# Nanobody design against the HTH-type transcriptional repressor YcgE

Target, YcgE from Bacteroidota: MAYKEKKIEKKYFSIGEVATQLNVTTSLIRFWENEFDIIKPKKNRKGNRQFTREDIENVKLIYHLVKEKGFTLQGAKDMLKNNQPHLQDRLKLIDSLKEIRVFLDELKNSMP

Starting nanobody, numbered sequentially along the chain: EVQLVESGGGLVQAGGSLRLSCVASGITFSDDGMAWYRQPPGNERDWVATILEGEIDYADSVKGRFTVSRDNAKNTLYLQMNSLEPEDTATYYCWDADNDIWGQGTLVTVSS

Here is the predicted structure of the unmutated complex.
């Protein structure tokens, strides 16, 4: 029997959820889908994109290169061709540090 | 019904100019989320230019030669193509990223 594993974590995200998480438009995410091979979310029967967590990590990587590091579109493509595993590891570390900072800020603000 | 119709393609000699038009019906163009793509014969569709998130951006191969403009009163997106080269030969497509809708394309042939 092909059961899905019981999961606490959500498996699939809409393009709107991804756009909200990154504070960008869905139009930008569609553009990046057209331009970057590492973003290929499957579409459901209604034609709606279903992003996995891996897809989101790849969108975050592109966001980092283009919006934070200022690479051109072609520059980002070149970096991904040669360096994707290392770039993903660095981005995951940066995200973890950001989450720790947010937690510490919330703890500080809730103290008398 | 939402439709995009491109026009203005044709045969032109190298060094020449063309202006392509993309007329939308059934919607008003937003200020954002539009693009031009092209598909050379026998090849994949390539990005040419975007209007995304308040910025106009161009592929390196066309930068300085092509200009995107818009006439909101006519609900029309333009692509001015100058200094055309044989490598610019392609079917040119208008894309509305907000609605994820493509036009049918207009053929541009640049002879040497």
């Amino acid at each position: 029997m092909a059961y899905k594993e019981k999961k606490i974590e959500k498996k699939y995200f809409s393009i709107g959820e991804v756009a909200t998480q990154l504070n960008v438009t869905t139009s930008l995410i569609r553009f990046w889908e057209n331009e970057f091979d590492i973003i290929k979310p499957k579409k459901n029967r209604k034609g709606n994109r279903q992003f996995t967590r891996e897809d989101i990590e790849n969108v975050k990587l592109i966001y980092h290169l283009v919006k934070e590091k200022g690479f051109t579109l072609q520059g980002a493509k070149d970096m991904l061709k040669n360096n994707q595993p290392h770039l993903q590891d660095r981005l995951k570390l940066i995200d973890s540090l950001k989450e720790i900072r947010v937690f510490l800020d919330e703890l500080k603000n809730s103290m008398p | 019904e939402v439709q995009l119709v491109e026009s203005g393609g044709g045969l032109v000699q190298a060094g020449g100019s063309l202006r392509l038009s993309c007329v939308a019906s059934g919607i008003t163009f937003s200020d954002d989320g539009m693009a031009w793509y092209r598909q050379p014969p026998g090849n994949e569709r390539d990005w040419v230019a975007t209007i995304l998130e308040g910025e106009i951006d161009y592929a390196d191969s066309v930068k300085g030669r092509f200009t995107v403009s818009r006439d909101n009163a006519k609900n029309t997106l333009y692509l001015q193509m100058n200094s055309l080269e044989p490598e610019d030969t392609a079917t040119y497509y208008c894309w509305d990223a907000d609605n994820d809708i493509w036009g049918q394309g207009t053929l541009v042939t640049v002879s040497s």

All structures and binding effects here are computed predictions, not experimental measurements.

## 1. G33S/W95V

Binder G33 in CDR1 only grazes target S27, while W95 in CDR3 packs against target R30, F31 and N34. With G33S/W95V, the binder is predicted to hold the target far less firmly than the starting design, which remains the incumbent. No reliable pose emerges. Valine probably cannot cover the surface that tryptophan spans, though the serine may also contribute.

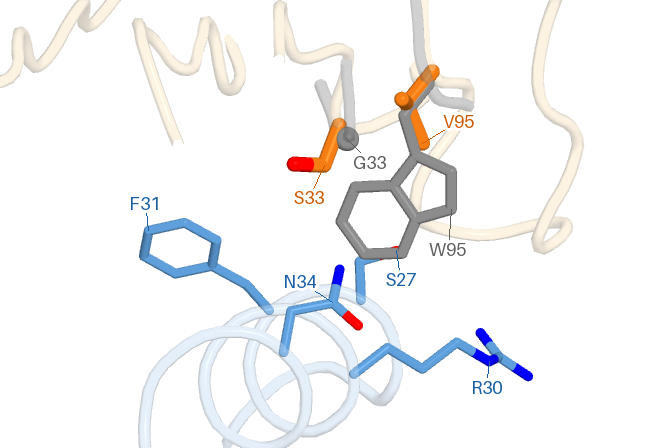
G33S/W95V overlaid on the incumbent's pose near target S27, R30, F31 and N34, with old side chains gray, new ones orange and target residues blue. Only one of the repeated predictions is pictured each time, with dashes for its possible hydrogen bonds; some don't hold up in repeat predictions, and the text doesn't count them.

## 2. G33P/W95F

The same binder positions change: G33 beside target S27, and W95 against target R30, F31 and N34. The modelled interaction loses much of the incumbent's strength, and the binding geometry is uncertain. Phenylalanine keeps an aromatic ring but may be too small, or proline may distort CDR1.

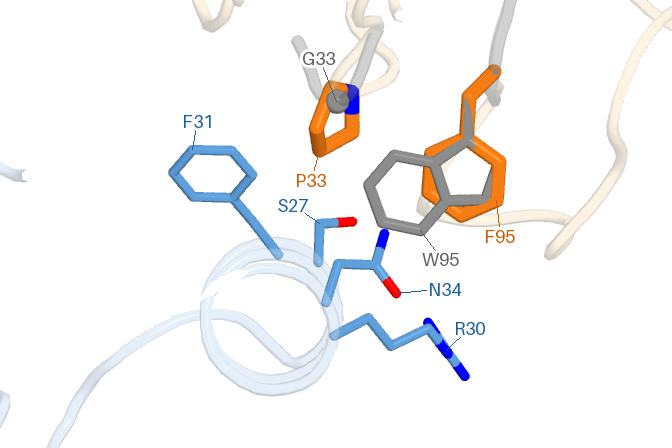
G33P/W95F overlaid on the incumbent's pose near target S27, R30, F31 and N34.

## 3. L52I/E53G/A97L

In CDR2, L52 packs against target S27, L28 and F31, and E53 touches target T25 and L28, hydrogen-bonding to T25 and forming a salt bridge with target K67. In CDR3, A97 touches target S27, and its backbone hydrogen-bonds to target R30. The variant is predicted to bind about as tightly as the incumbent and is not kept.

G53 makes no steady contact, and both I52 and binder D98 give up an interaction with target S27. However, L97 reaches target F31, and binder E55 and D100 pair with target K67 and R30, respectively. Gains and losses plausibly cancel.

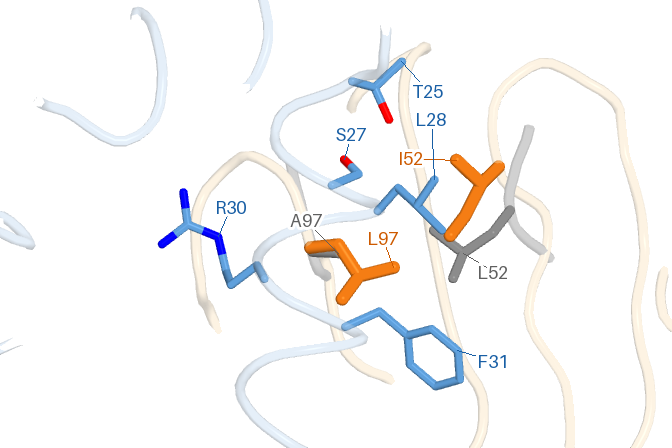
L52I and A97L with target T25, S27, L28, R30 and F31.

## 4. L52H/D98T

Binder L52 rests on target S27, L28 and F31, and D98 in CDR3 hydrogen-bonds to S27 through both backbone and side chain. In the model, L52H/D98T leaves the binder much worse at binding, with no dependable pose. Polar histidine may suit the largely hydrophobic patch poorly, and threonine removes a negative charge near target R30.

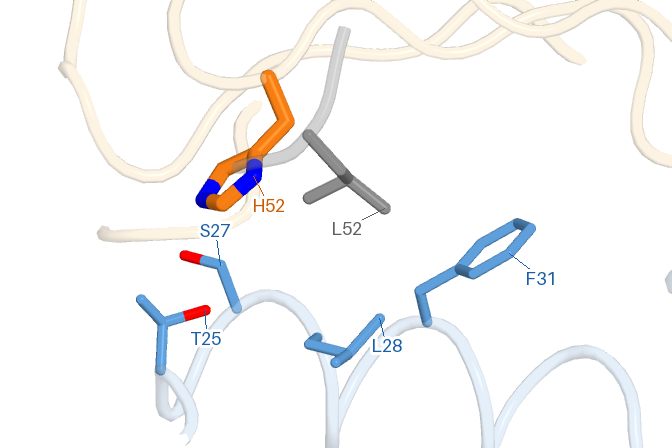
L52H overlaid on the incumbent's pose near target T25, S27, L28 and F31.

## 5. D57M/A97I

Binder D57 in CDR2 has no steady target contact, while A97 touches target S27 and bonds to target R30 through its backbone. D57M/A97I stabilizes the predicted complex and becomes the incumbent.

I97 keeps those contacts and adds packing against R30, which also gains a salt bridge from binder D100. M57 makes no steady contact. The larger hydrophobic side chain at 97 is the more visible explanation, but removing the charge at 57 could also help.

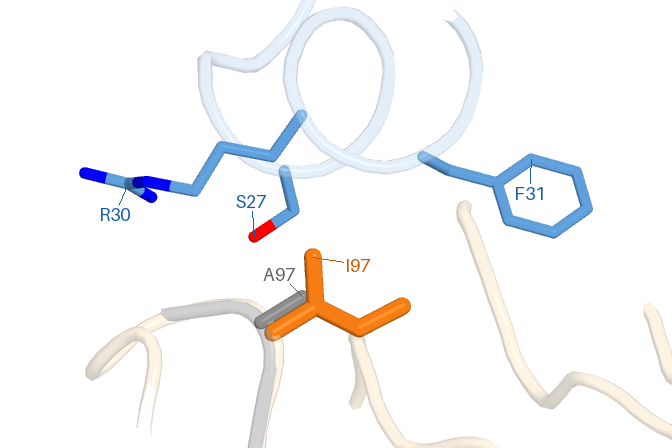
A97I with target S27, R30 and F31.

## 6. M34L/L52I

Binder M34 in CDR1 has no lasting contact with the target, and L52 packs against target S27, L28 and F31. Relative to the incumbent, M34L/L52I barely alters the predicted association and is dropped. L34 stays out of the interface, and I52 retains L28 and F31. Binder E53 loses its packing on target L28 and D98 a hydrogen bond to target S27, apparently at little cost.

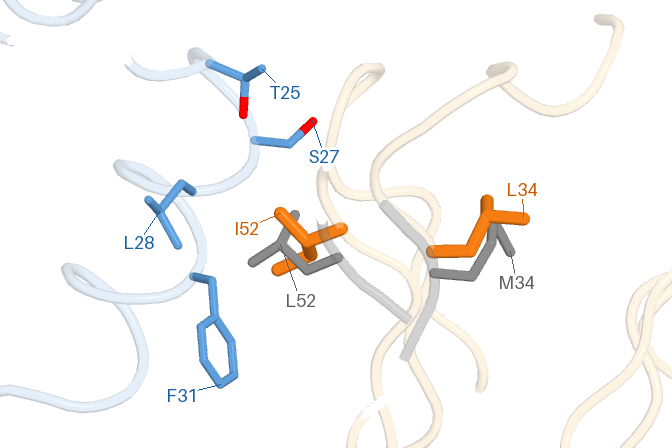
M34L/L52I with target T25, S27, L28 and F31.

## 7. D32H/L52I

Binder D32 in CDR1 makes no steady contact, whereas L52 lies against target S27, L28 and F31. With D32H/L52I, the binder is expected to hold the target about as firmly, so the incumbent stays.

H32 adds no contact, and I52 keeps S27 and L28. Binder E53 lets go of target L28 and loses its bonds to target T25 and K67, but E55 takes over the salt bridge. Either glutamate seems able to serve that lysine.

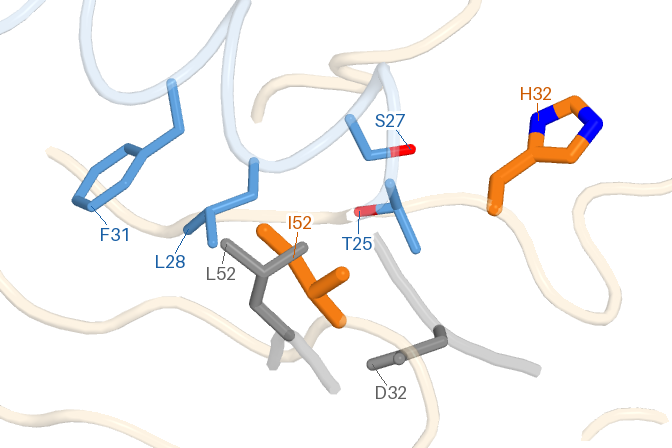
D32H/L52I with target T25, S27, L28 and F31.

## 8. F29V/S30E/D32H

Binder F29, S30 and D32 all lie in CDR1, without steady target contacts. The variant's computed interaction loses strength against the incumbent.

The new residues make no steady contacts either, yet binder L52 leaves target F31, D98 loses its backbone bond to target S27, and D100 loses its salt bridge to target R30. A change in CDR1 may shift the neighboring loops.

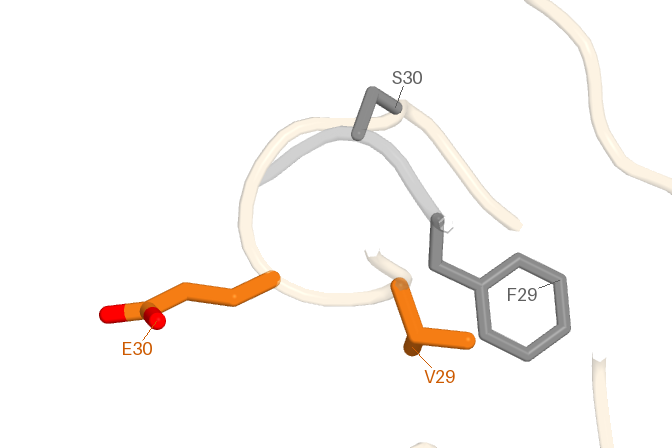
F29V and S30E, with no target residue close enough to be drawn.

## 9. E53Y/I97E

Binder E53 interacts with target T25, L28 and K67, while I97 packs against target S27 and R30. The variant is predicted to bind far less tightly than the incumbent and has no well-defined pose. Glutamate at 97 probably sacrifices hydrophobic packing, despite the nearby arginine. Since a variant with G53 was tolerated, any harm from tyrosine more likely reflects its bulk than the missing charge.

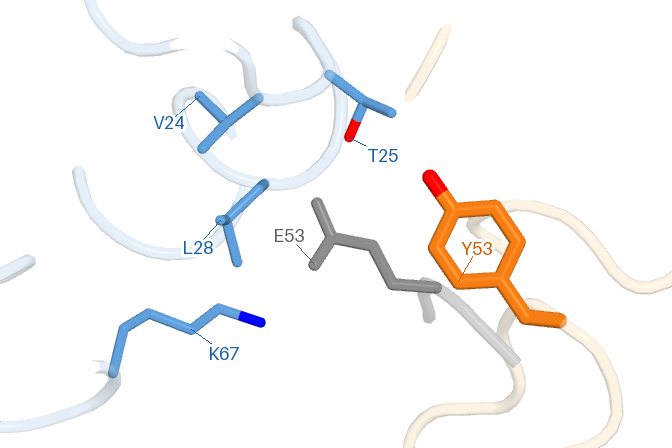
E53Y overlaid on the incumbent's pose near target V24, T25, L28 and K67.

## 10. F29V/G54T

Neither binder F29 in CDR1 nor G54 in CDR2 touches the target steadily. In the model, F29V/G54T leaves the binder better at binding, and both mutations are carried forward.

V29 makes no steady contact, and T54 only brushes target T25. Elsewhere, binder E55 pairs with target K67, M57 packs on target F31, and framework D60 meets target T72. Binder L52 loses F31, and E53 loses its T25 hydrogen bond and its packing on target L28. The gain may come from CDR2 settling differently.

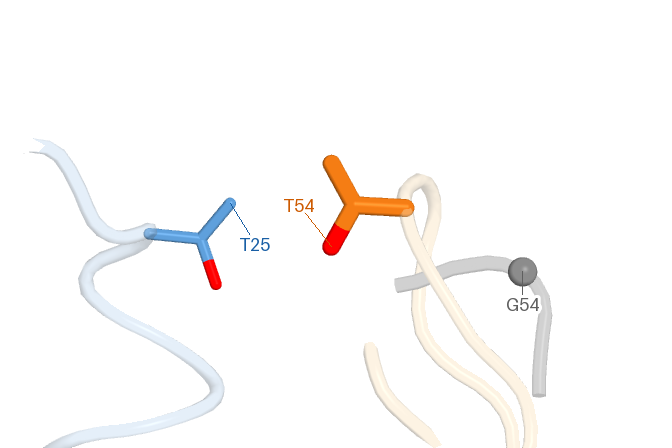
G54T with target T25.

## 11. T50G/W95T/D98L

Binder T50 in CDR2 packs against target F31, W95 covers target F31 and N34, and D98 bonds to target S27 and R30. The three mutations strongly destabilize the modelled complex.

The binder adopts a different pose, with G50 and T95 out of steady contact and L98 against target G70 and F71. Removing two supports for F31 along with a salt bridge probably leaves too little to anchor the original arrangement.

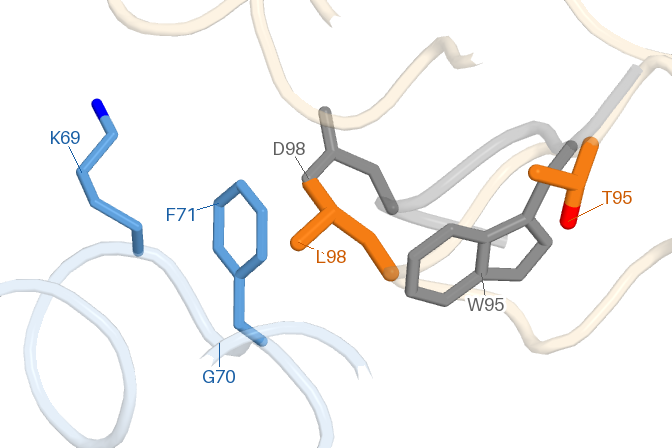
D98L and W95T with target K69, G70 and F71, the old binder overlaid on the new pose.

## 12. G33K/L52S

Binder G33 skims target S27, and L52 packs against target S27 and L28. Relative to the incumbent, G33K/L52S greatly weakens the predicted association, leaving no credible pose. Serine offers little hydrophobic surface for L28, and a long lysine may crowd the space beside S27.

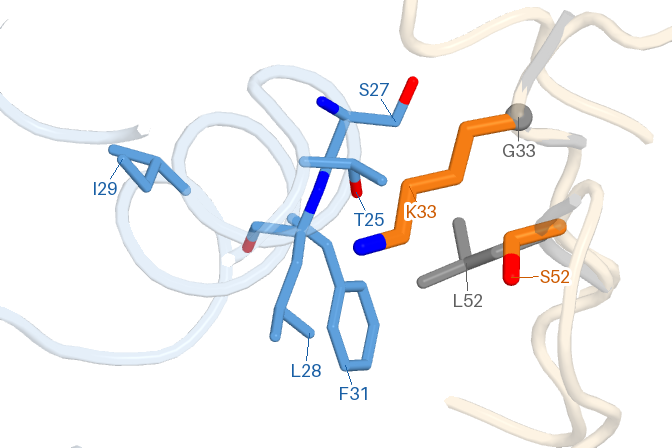
G33K/L52S overlaid on the incumbent's pose near target T25, S27, L28 and F31.

## 13. T28D/M34L/L52I

Binder T28 and M34 in CDR1 lack steady contacts, while L52 lies on target S27 and L28. With T28D/M34L/L52I, the binder is predicted to hold the target more firmly, making this the incumbent.

D28 and L34 stay clear of the target. I52 extends its packing to target T25, which binder E53 now also packs against. Because M34L/L52I was neutral in variant 6, the benefit may depend on T28D or on the intervening F29V/G54T.

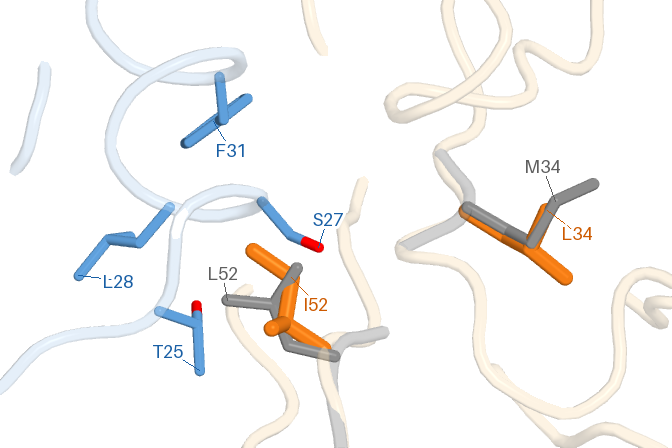
M34L and L52I with target T25, S27, L28 and F31.

## 14. G33Y/W95P/D98N

Binder G33 sits next to target S27, W95 covers target F31 and N34, and D98 engages target S27 and R30. The predicted interaction falls far below the incumbent's strength, and no pose is trustworthy. Tyrosine may not fit at 33, proline removes the broad ring at 95, and neutral asparagine cannot form the salt bridge. Any of these could be responsible.

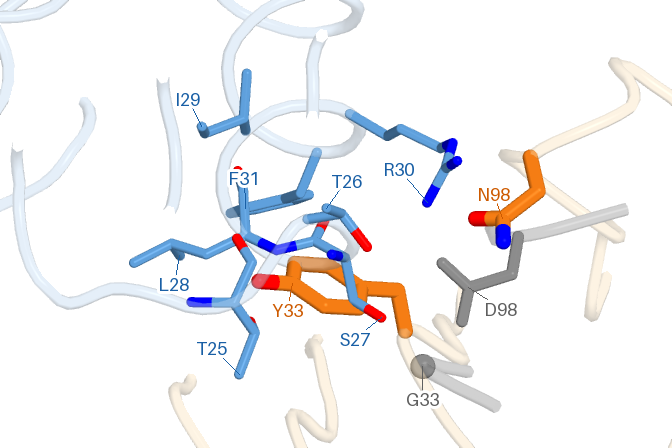
G33Y and D98N overlaid on the incumbent's pose near target S27, L28, R30 and F31.

## 15. E55Y/W95T

Binder E55 in CDR2 forms a salt bridge with target K67, and W95 packs against target F31 and N34. The variant is expected to bind far less tightly than the incumbent.

Y55 scarcely reaches K67, and T95 has no steady contact. Framework Y37 also loses its hydrogen bond to N34, and binder I97 leaves target S27. This suggests that tryptophan helps seat its neighbors, although the lost salt bridge may share the blame.

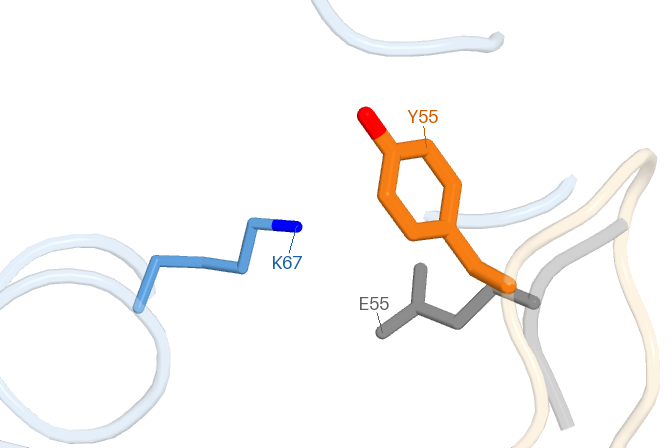
E55Y with target K67.

## 16. I52L/M57F

Binder I52 packs against target T25, S27 and L28, and M57 against target F31. In the model, I52L/M57F leaves the binder worse at binding.

L52 keeps S27 and L28, but both it and binder E53 lose their packing on T25. F57 lies against L28 instead of F31. Isoleucine and flexible methionine seem to fit this version of CDR2 better, though their effects are not separated.

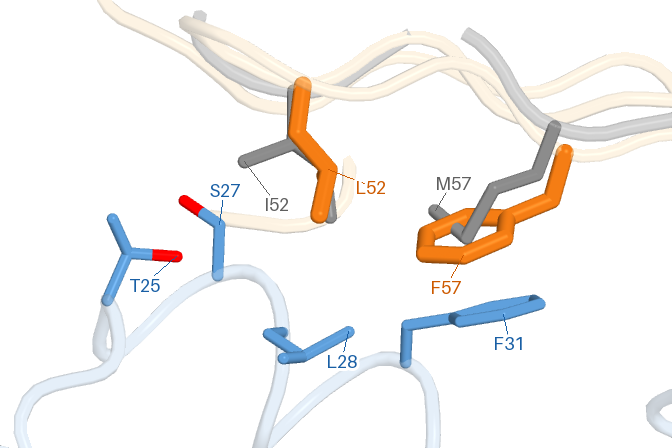
I52L/M57F with target T25, S27, L28 and F31.

## 17. E53L/I97Y

Binder E53 packs against target T25, and I97 against target S27, R30 and F31. E53L/I97Y sharply destabilizes the computed complex, whose arrangement becomes uncertain. Tyrosine may be too large for a site that accepts alanine, leucine and isoleucine. An effect of L53 cannot be excluded.

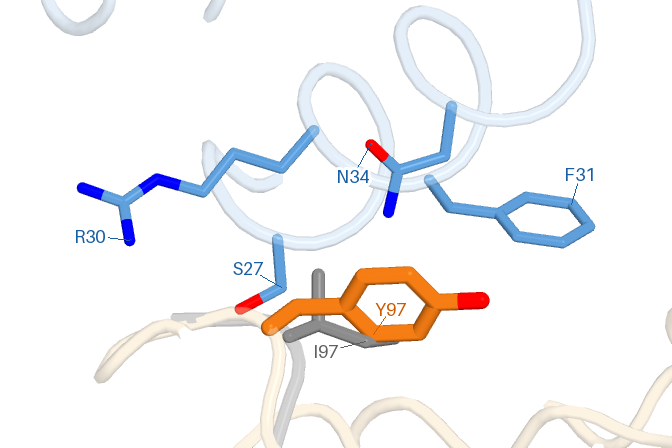
I97Y with target S27, R30, F31 and N34.

## 18. I52T/I97E/D98Y

Binder I52 covers target T25, S27 and L28, I97 covers target S27, R30 and F31, and D98 bonds to S27 and R30. Relative to the incumbent, these mutations severely weaken the predicted association, and no convincing pose is found. Two hydrophobic contacts turn polar, and moving the negative charge from 98 to 97 apparently does not compensate.

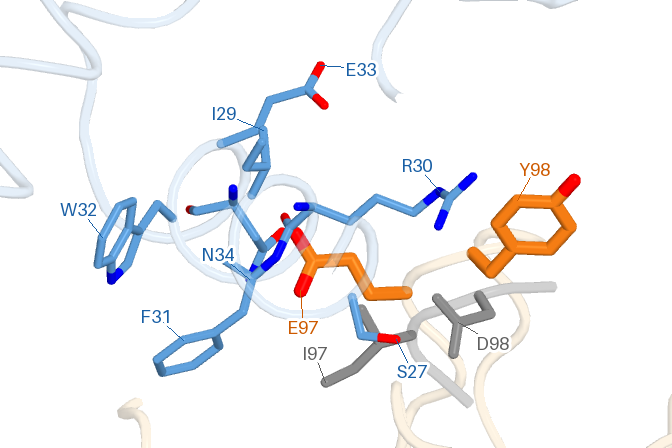
I97E and D98Y overlaid on the incumbent's pose near target S27, R30, F31 and N34.

## 19. T50S/I52V/I97T

Binder T50 touches target F31, I52 packs on target T25, S27 and L28, and I97 on target S27, R30 and F31. With T50S/I52V/I97T, the binder is predicted to hold the target far less firmly, without a reliable pose. Each mutation trims a side chain, and threonine adds polarity at 97. Modest packing losses probably accumulate.

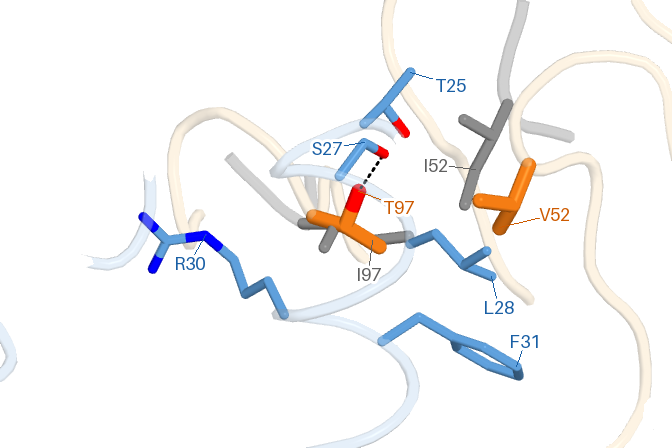
I52V and I97T with target T25, S27, L28, R30 and F31.

## Final design and target preferences

The best design is variant 13, carrying T28D/F29V/M34L/L52I/G54T/D57M/A97I. It is predicted to bind far better than the starting nanobody, with a confidently modelled interface.

Final sequence: EVQLVESGGGLVQAGGSLRLSCVASGIDVSDDGLAWYRQPPGNERDWVATIIETEIMYADSVKGRFTVSRDNAKNTLYLQMNSLEPEDTATYYCWDIDNDIWGQGTLVTVSS

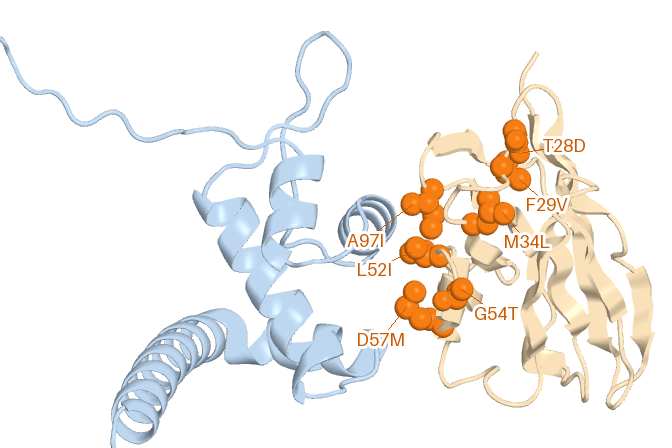
The final complex, with the target pale blue, the binder pale orange and side chains that differ from the start as orange spheres.

The predictions favor close packing around target F31, supplied by binder W47, T50, M57, W95 and I97. They favor tryptophan at 95 and medium-sized aliphatic side chains at 52 and 97, with isoleucine at both covering target T25, S27, L28 and R30 between them.

Around this core, the modelled interface uses acidic residues against basic ones: binder D98 with target R30, and E55 with target K67. D98 also hydrogen-bonds to target S27. In the framework, Y37 hydrogen-bonds to target N34 and E35, while W47 and D60 pack on target L73 and T72, respectively.

The predictions argue against replacing binder G33, W95 or D98, putting polar residues at 52 or 97, or placing tyrosine at 53 or 97. Every variant with such a change fares far worse in the model, but each carries several mutations, so the individual penalties remain inferences.